Designing a minibinder against a Mytilus C-type lectin domain

The binder covered a largely hydrophobic patch on a C-type lectin domain-containing protein from the mussel Mytilus. A helix bearing aromatic and aliphatic side chains ran through this surface, with strands and loops along its edges. All structures and outcomes here came from a structural model, so they are plausible predictions that no experiment has checked.

Target sequence: MLIDFRYPGTTETTFVNTLGADVLPKVTITCGSGWDQFMRSCYHFQFEPKMTWNAAKTDCHRKGGFLVKIDNTVENWFLKSFMIVDKNPSHVWIGAHHSVQESRFIWESDNTMLTYTDWNPGEPNNSQGQEDCVHMSSSITYKWNDIRCSHTFSFICEKH

Starting binder, 64 residues: MEFTEEFREAIEFAIKYLKSRGFTKEEIEKIITEQLNHLAEDDGELYGELYKILQEALKEIFKQ

In silico complex, binder last:
Amino acid sequence: MLIDFRYPGTTETTFVNTLGADVLPKVTITCGSGWDQFMRSCYHFQFEPKMTWNAAKTDCHRKGGFLVKIDNTVENWFLKSFMIVDKNPSHVWIGAHHSVQESRFIWESDNTMLTYTDWNPGEPNNSQGQEDCVHMSSSITYKWNDIRCSHTFSFICEKH
Amino acid sequence: MEFTEEFREAIEFAIKYLKSRGFTKEEIEKIITEQLNHLAEDDGELYGELYKILQEALKEIFKQ
């Protein structure tokens, strides 16, 4: 059993692992060169060269991953923080795009509908009236915005 | 707090990354505190919990 962080600091402190298993560090996964681990995923931040959304998607697939799928506020915060402290790119593609077939935004990696979002207020607005892709923009503190997929931006790949 | 261990891992990553870039403990604390303010917005309880995690992680990573 893993270390129990819920105990209040009584004199009876039980680090529970008398059940016959050594308590090991949970994760010894290495992501490989060019990838950074966070939780159960590996991330590659491609600041250069900038690519269209479709080219970035293909590049992530070639690297064994996919354009990042952002599932929750902690993952979103991690990505923003990394970008802010590193290269602070103006625009970064993520794996969300507007599917004309589904008439909604979906994650390209698994074709699921967005559930967690961090849209800039008023987005998505489909101002281009065409296939839209999602980027994070430093001018809006890396909140999400929809824009024409043909722009060339930095991008983030993810893999498991 | 929900996602406590996930936030701890993210904070630890940020500290280790900045340390590898040559930032001092004090610089890292300032940078990450500003990020925690944005994350917590006007939720003072959330901020307090995250700040506590930051202090614990700084102490551990910069062991004295």

The binder's first helix initially lay across target Phe38, Met39, Val74, Trp77, Phe78 and Phe82, reaching Val85 and Asp86, while its second helix met target Trp77 and Ser81. Each candidate was made from, and compared with, the best design so far, called the incumbent. All changes were in the binder.

The first candidate, E6F with E9M, was a poorer predicted binder. In the first helix, Glu6 had rested against target Met39 and Val74, while Glu9 lay against Phe38 and Met39 and hydrogen-bonded to the Met39 backbone. The candidate could not be placed reliably. Losing that bond or crowding the site may have mattered, but the changes were not separated.

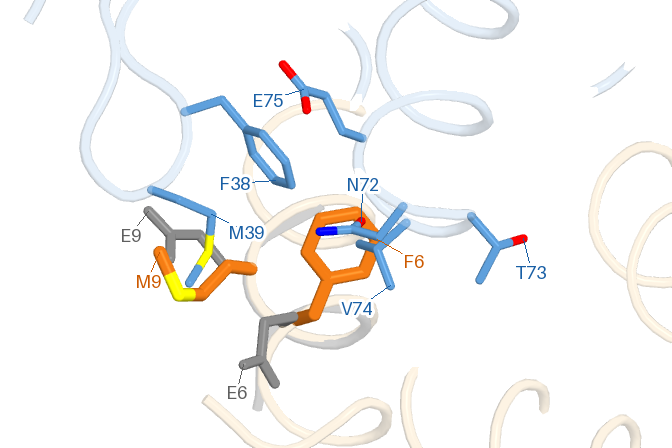
E6F and E9M laid onto the earlier pose near target Phe38, Met39 and Val74, with old side chains gray, new ones orange and target residues blue. Only one of the repeated predictions is pictured each time, with dashes for its possible hydrogen bonds; the description keeps to bonds found in a majority of the models.

L18F was expected to make little difference. Leu18, in the first helix, lay against target Val85, and phenylalanine kept that contact while also reaching Ser81. The larger side chain fitted without apparent benefit, so leucine stayed.

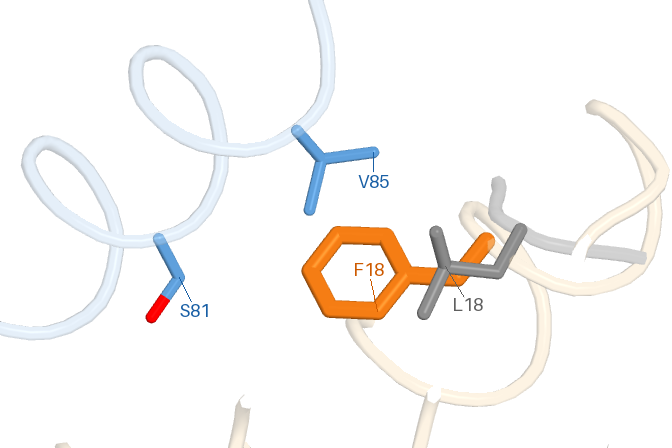
L18F beside target Ser81 and Val85.

Together, A10S and I31M were expected to hurt. Ala10 sat against target Phe38 and Trp77, whereas Ile31, in the second helix, only grazed Val85. No dependable pose emerged. A hydroxyl among aromatic rings may lack a hydrogen-bond partner, although the methionine could also have contributed.

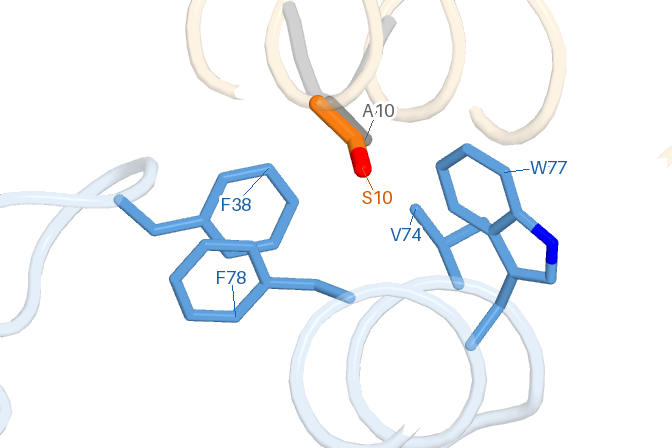
A10S laid onto the earlier pose among target Phe38, Val74, Trp77 and Phe78.

Y17Q with H38Q gave a better predicted binder and became the incumbent. Tyr17, in the first helix, had contacted target Phe82, Val85 and Asp86, hydrogen-bonding to the last. Gln17 merely brushed Phe82 and Val85. In the second helix, Gln38 grazed target Thr141, where histidine had made no stable contact. The binder shifted, and its Arg21 gained a hydrogen bond to the Val85 backbone. Repositioning may explain the gain, but neither change could be credited alone.

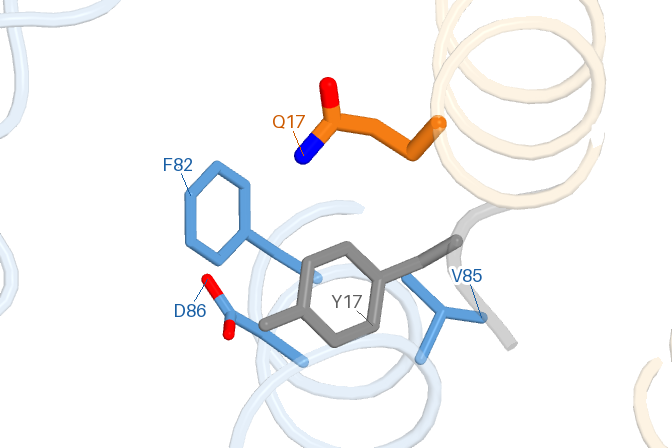
Y17Q beside target Phe82, Val85 and Asp86.

Combining F3L and Q17M produced a poorer predicted binder. Phe3, in the binder's opening loop, had covered target Asn72, Thr73 and Val74, while Gln17 had made only light contact. The new placement was uncertain. Leucine may have covered that patch less well than a flat ring, though the methionine's effect remained unknown.

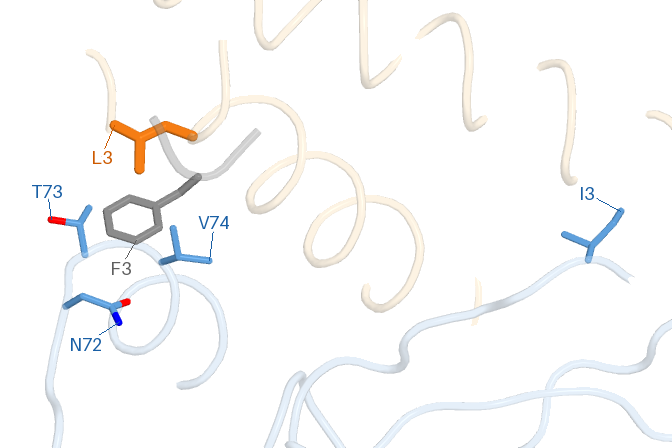
F3L near target Asn72, Thr73 and Val74.

E2T with L46V was expected to hurt badly. Neither Glu2, in the opening loop, nor Leu46, in the third helix, had consistently touched the target, so contacts did not explain why the pose became unreliable. Valine favors helices less than leucine does, and might have weakened the binder's own fold.

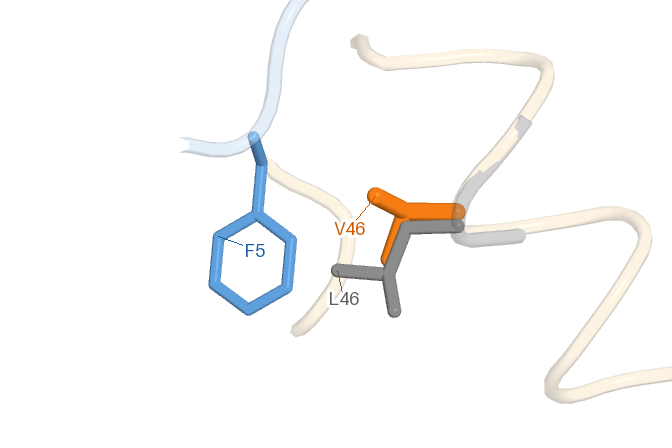
L46V laid onto the earlier pose near target Phe5.

The pair A10L and R21F made a much poorer predicted binder. Ala10 was by now nestled against target Phe38, Trp77 and Phe78, and Arg21, near the end of the first helix, bonded to the Val85 backbone. No convincing complex formed in the model. Leucine may have overfilled a tight space, and phenylalanine could not supply arginine's hydrogen bond.

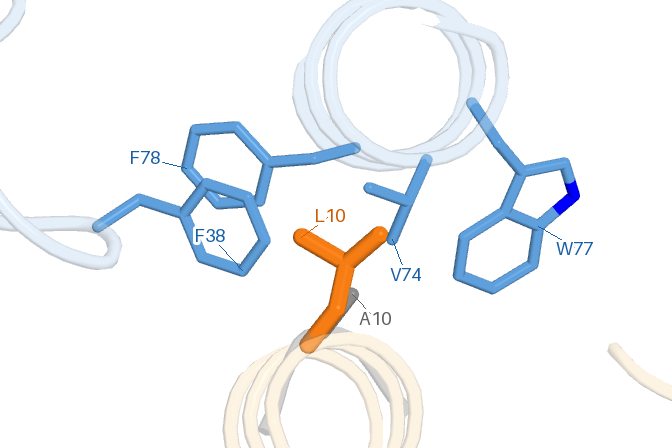
A10L laid onto the earlier pose among target Phe38, Trp77 and Phe78.

A10W alone was expected to hurt severely. It put the largest side chain where a methyl group had met target Phe38, Trp77 and Phe78, and the binder lost its well-defined position. This isolated change suggested that the helix passed too close to these rings to admit such bulk.

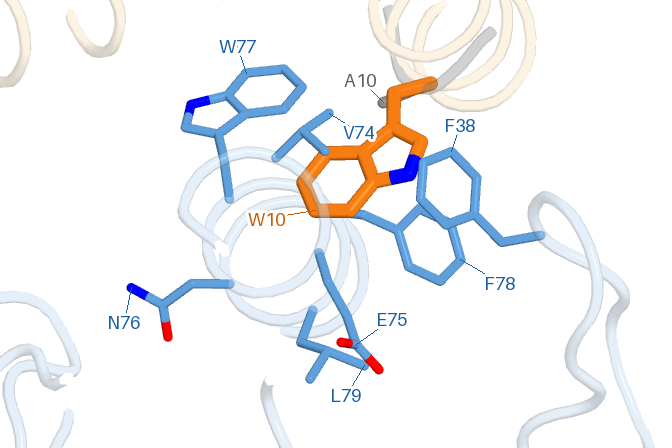
A10W laid onto the earlier pose among target Phe38, Val74, Trp77 and Phe78.

With E6R and D42N, the candidate was a far poorer predicted binder. Glu6 had contacted target Met39 and Val74, while Asp42 lay in a binder loop without a regular partner. The docking became uncertain. Both changes removed negative charge, and arginine added length and positive charge at the interface, but the cause was unresolved.

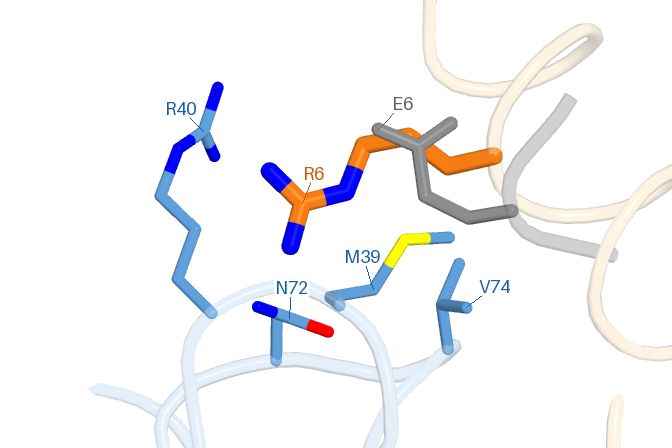
E6R near target Met39, Arg40 and Val74.

E5R was expected to hurt. Glu5, in the first helix, had no lasting target contact, and arginine only skimmed target Ile3 and Phe5. The binder shifted, bringing its Arg21 against Asp86 but taking its Phe3 away from Asn72 and Thr73. That loss may have outweighed the new contacts.

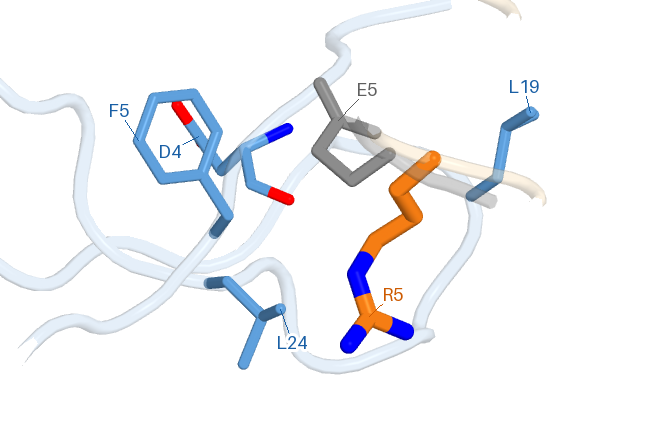
E5R near target Asp4, Phe5, Leu19 and Leu24.

A much poorer predicted binder resulted from E6V with Q17F. These replaced the glutamate against target Met39 and Val74 and the glutamine near Phe82 and Val85, leaving no trustworthy pose. Hydrophobic neighbors evidently did not guarantee that hydrophobic replacements would suit, though either change could have been responsible.

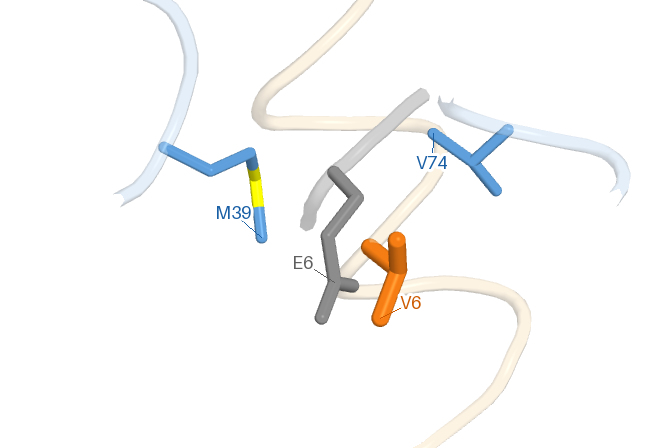
E6V beside target Met39 and Val74.

On its own, E60K was expected to hurt. Neither glutamate nor lysine at this third-helix position held a target contact. The binder moved somewhat, but the contacts offered no explanation, and the incumbent stood.

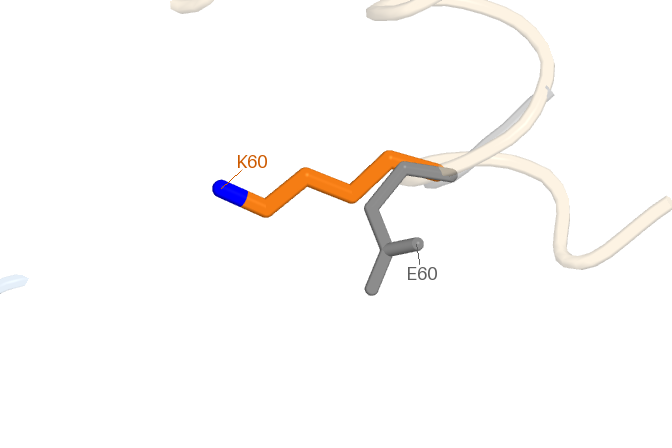
E60K, with the old binder laid onto the new pose and no target residue close enough to draw.

E6D paired with E45K was a far poorer predicted binder, and its position was unresolved. Aspartate kept the charge of Glu6 but offered a shorter chain to target Met39 and Val74, and it is less favorable in helices. Glu45, in the third helix, had no steady partner on the target, yet its charge reversal could not be excluded as the cause.

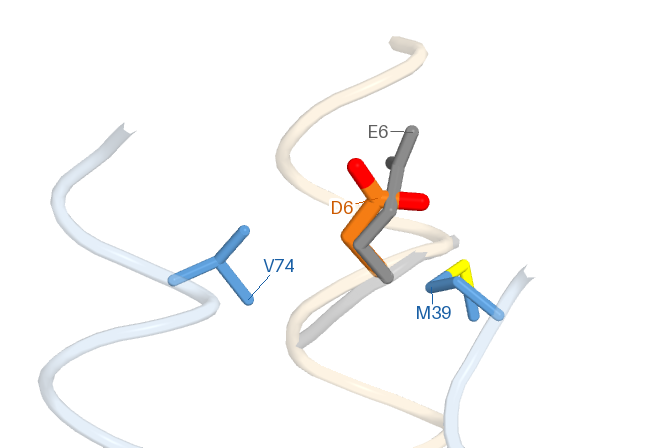
E6D laid onto the earlier pose beside target Met39 and Val74.

R21K was expected to help, and it was carried forward. Arg21 had hydrogen-bonded to the backbone of target Val85, whereas Lys21 formed a salt bridge with Asp86. Binder Phe7 also gained contact with Trp77. The starting arginine had bridged to Asp86 too, so lysine probably offered a better fit for the same charge in the shifted pose.

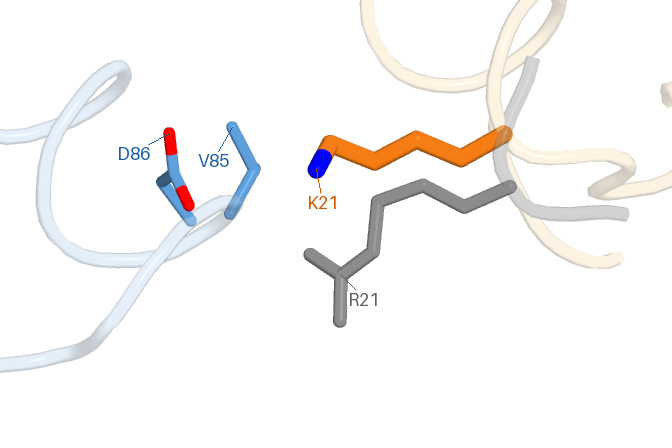
R21K beside target Val85 and Asp86.

F3M yielded a much poorer predicted binder. Phenylalanine had spread over target Asn72, Thr73 and Val74, but methionine kept no stable contact, and binder Phe7 lost Thr73 as well. As with the earlier leucine, hydrophobicity alone seemed insufficient, suggesting that the broad, rigid ring anchored this end.

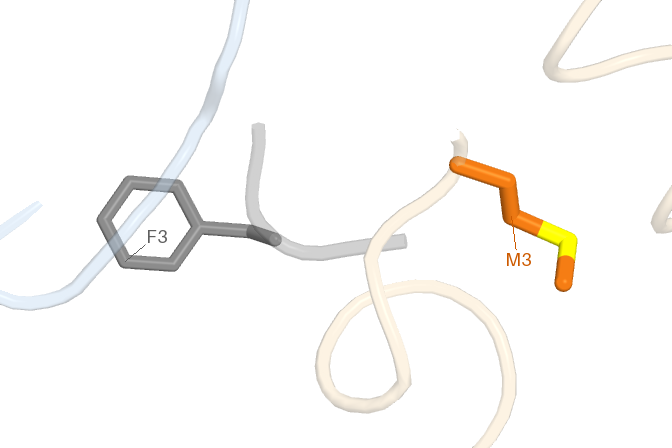
F3M, with the old binder laid onto the new pose and no target residue close enough to draw.

Q17K made a better predicted binder and took over as incumbent. Gln17 had by then rested on target Val85. Lysine lay along Phe82, Val85 and Asp86 and formed a salt bridge with Asp86, while binder Lys21 gained a hydrogen bond to that residue's backbone. Lysine's hydrocarbon stem and charged tip plausibly suited a hydrophobic surface ending in an acid, a combination the other residues tried here lacked.

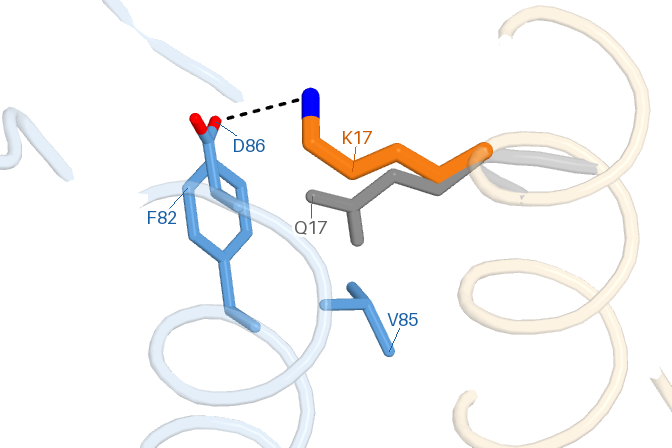
Q17K beside target Phe82, Val85 and Asp86, with the old binder laid onto the new pose.

A10W combined with E60K was expected to hurt greatly. Ala10 had met target Phe38, Trp77 and Phe78. Tryptophan instead contacted Trp77, Phe78, Ser81 and Phe82 with the binder in a different pose, while position 60 still had no steady contact. Consistent with A10W alone, the large ring seemed incompatible with the incumbent's arrangement.

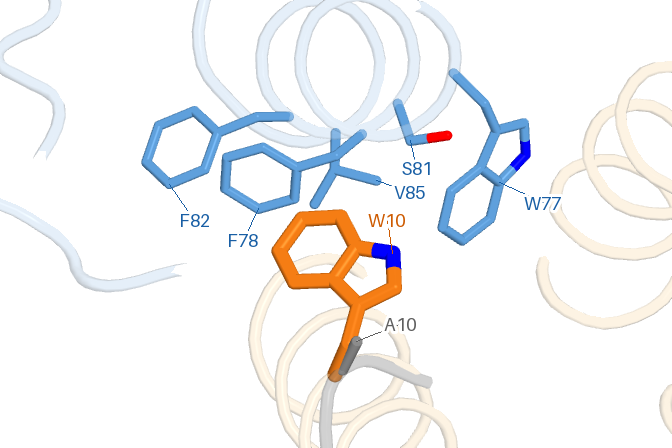
A10W among target Trp77, Phe78, Ser81 and Phe82, with the old binder laid onto the new pose.

Q35L and L39Y together were expected to help, and both were kept. In the second helix, Leu35 preserved glutamine's contacts with target Trp77, Ser81 and Ile84 but gave up its hydrogen bond to Ser81. Tyr39 retained leucine's contact with Trp77 and reached Thr73, forming a hydrogen bond there. Meanwhile, binder Phe7 lost Thr73, and Lys21 lost its bonds to the Val85 and Asp86 backbone. Better hydrophobic coverage around Trp77 and the new bond may have compensated, although the two contributions were not separated.

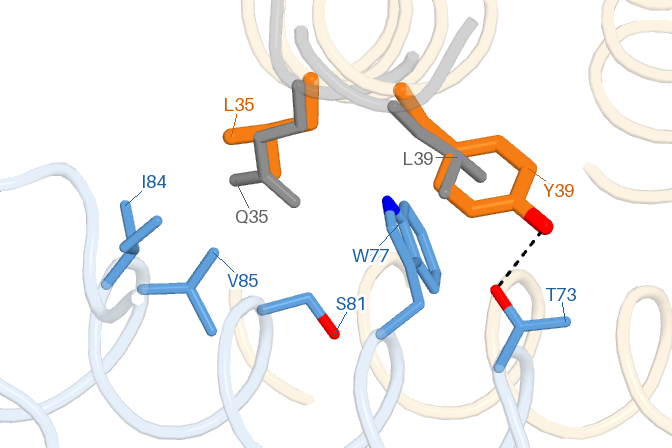
Q35L and L39Y near target Thr73, Trp77, Ser81 and Ile84.

A14L with E60K was a better predicted binder and replaced the incumbent. Ala14, in the first helix, had made no consistent target contact, but leucine reached Trp77 and Ser81. The binder shifted, and the backbone of its Leu35 gained a hydrogen bond to Trp77. Position 60 remained without a partner. Since E60K alone had been unfavorable in an earlier incumbent, leucine filling spare room was the likelier cause, though A14L was never tried alone.

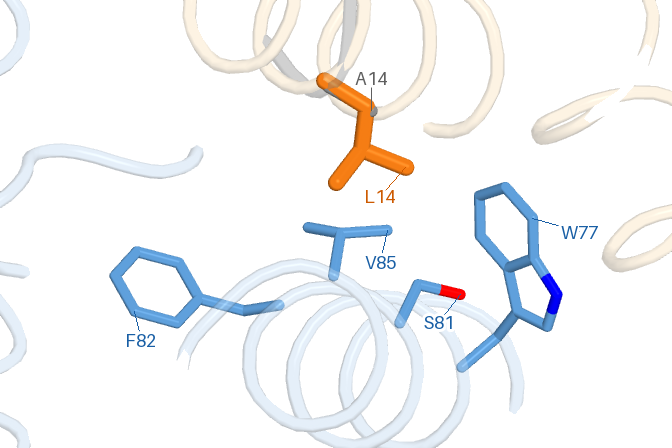
A14L near target Trp77 and Ser81, with the old binder laid onto the new pose.

This was the best design overall, a far better predicted binder than the start, with a confidently modelled interface. It carried A14L, Y17K, R21K, Q35L, H38Q, L39Y and E60K.

Final sequence: MEFTEEFREAIEFLIKKLKSKGFTKEEIEKIITELLNQYAEDDGELYGELYKILQEALKKIFKQ

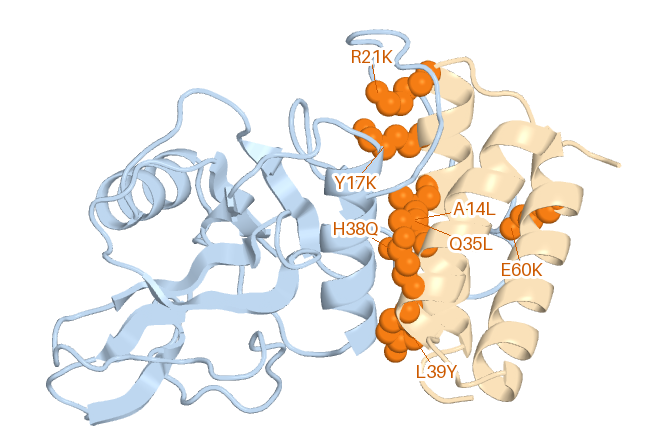
The whole final complex, with the target pale blue, the binder pale orange and side chains that differ from the start shown as orange spheres.

For this target, the predictions favored surrounding Trp77 with hydrophobic side chains, supplied by binder Phe7, Ala10, Ile11, Leu14, Leu35, Leu36 and Tyr39, with Phe13 covering target Phe78 and Phe82. Size had to match the space: position 10 did best as alanine, whereas position 14 accommodated leucine and position 18 accepted leucine or phenylalanine. At one end, they favored an aromatic ring at binder position 3 over target Asn72 to Val74, with the Tyr39 hydroxyl bonding to Thr73. At the other, they favored lysine at 17, reaching across Val85 to Asp86. Lysine at 21 was also preferred, though it held no steady contact in the final pose, where binder Gly22, Phe23, Glu27 and Ile31 met the target's N-terminal loop.

The predictions also favored keeping binder Glu6 and Glu9 beside target Met39, although these were only ever replaced alongside another change. They argued against bulk at position 10, against swapping the ring at position 3 for a flexible chain, and against assuming that residues outside the interface could be changed freely.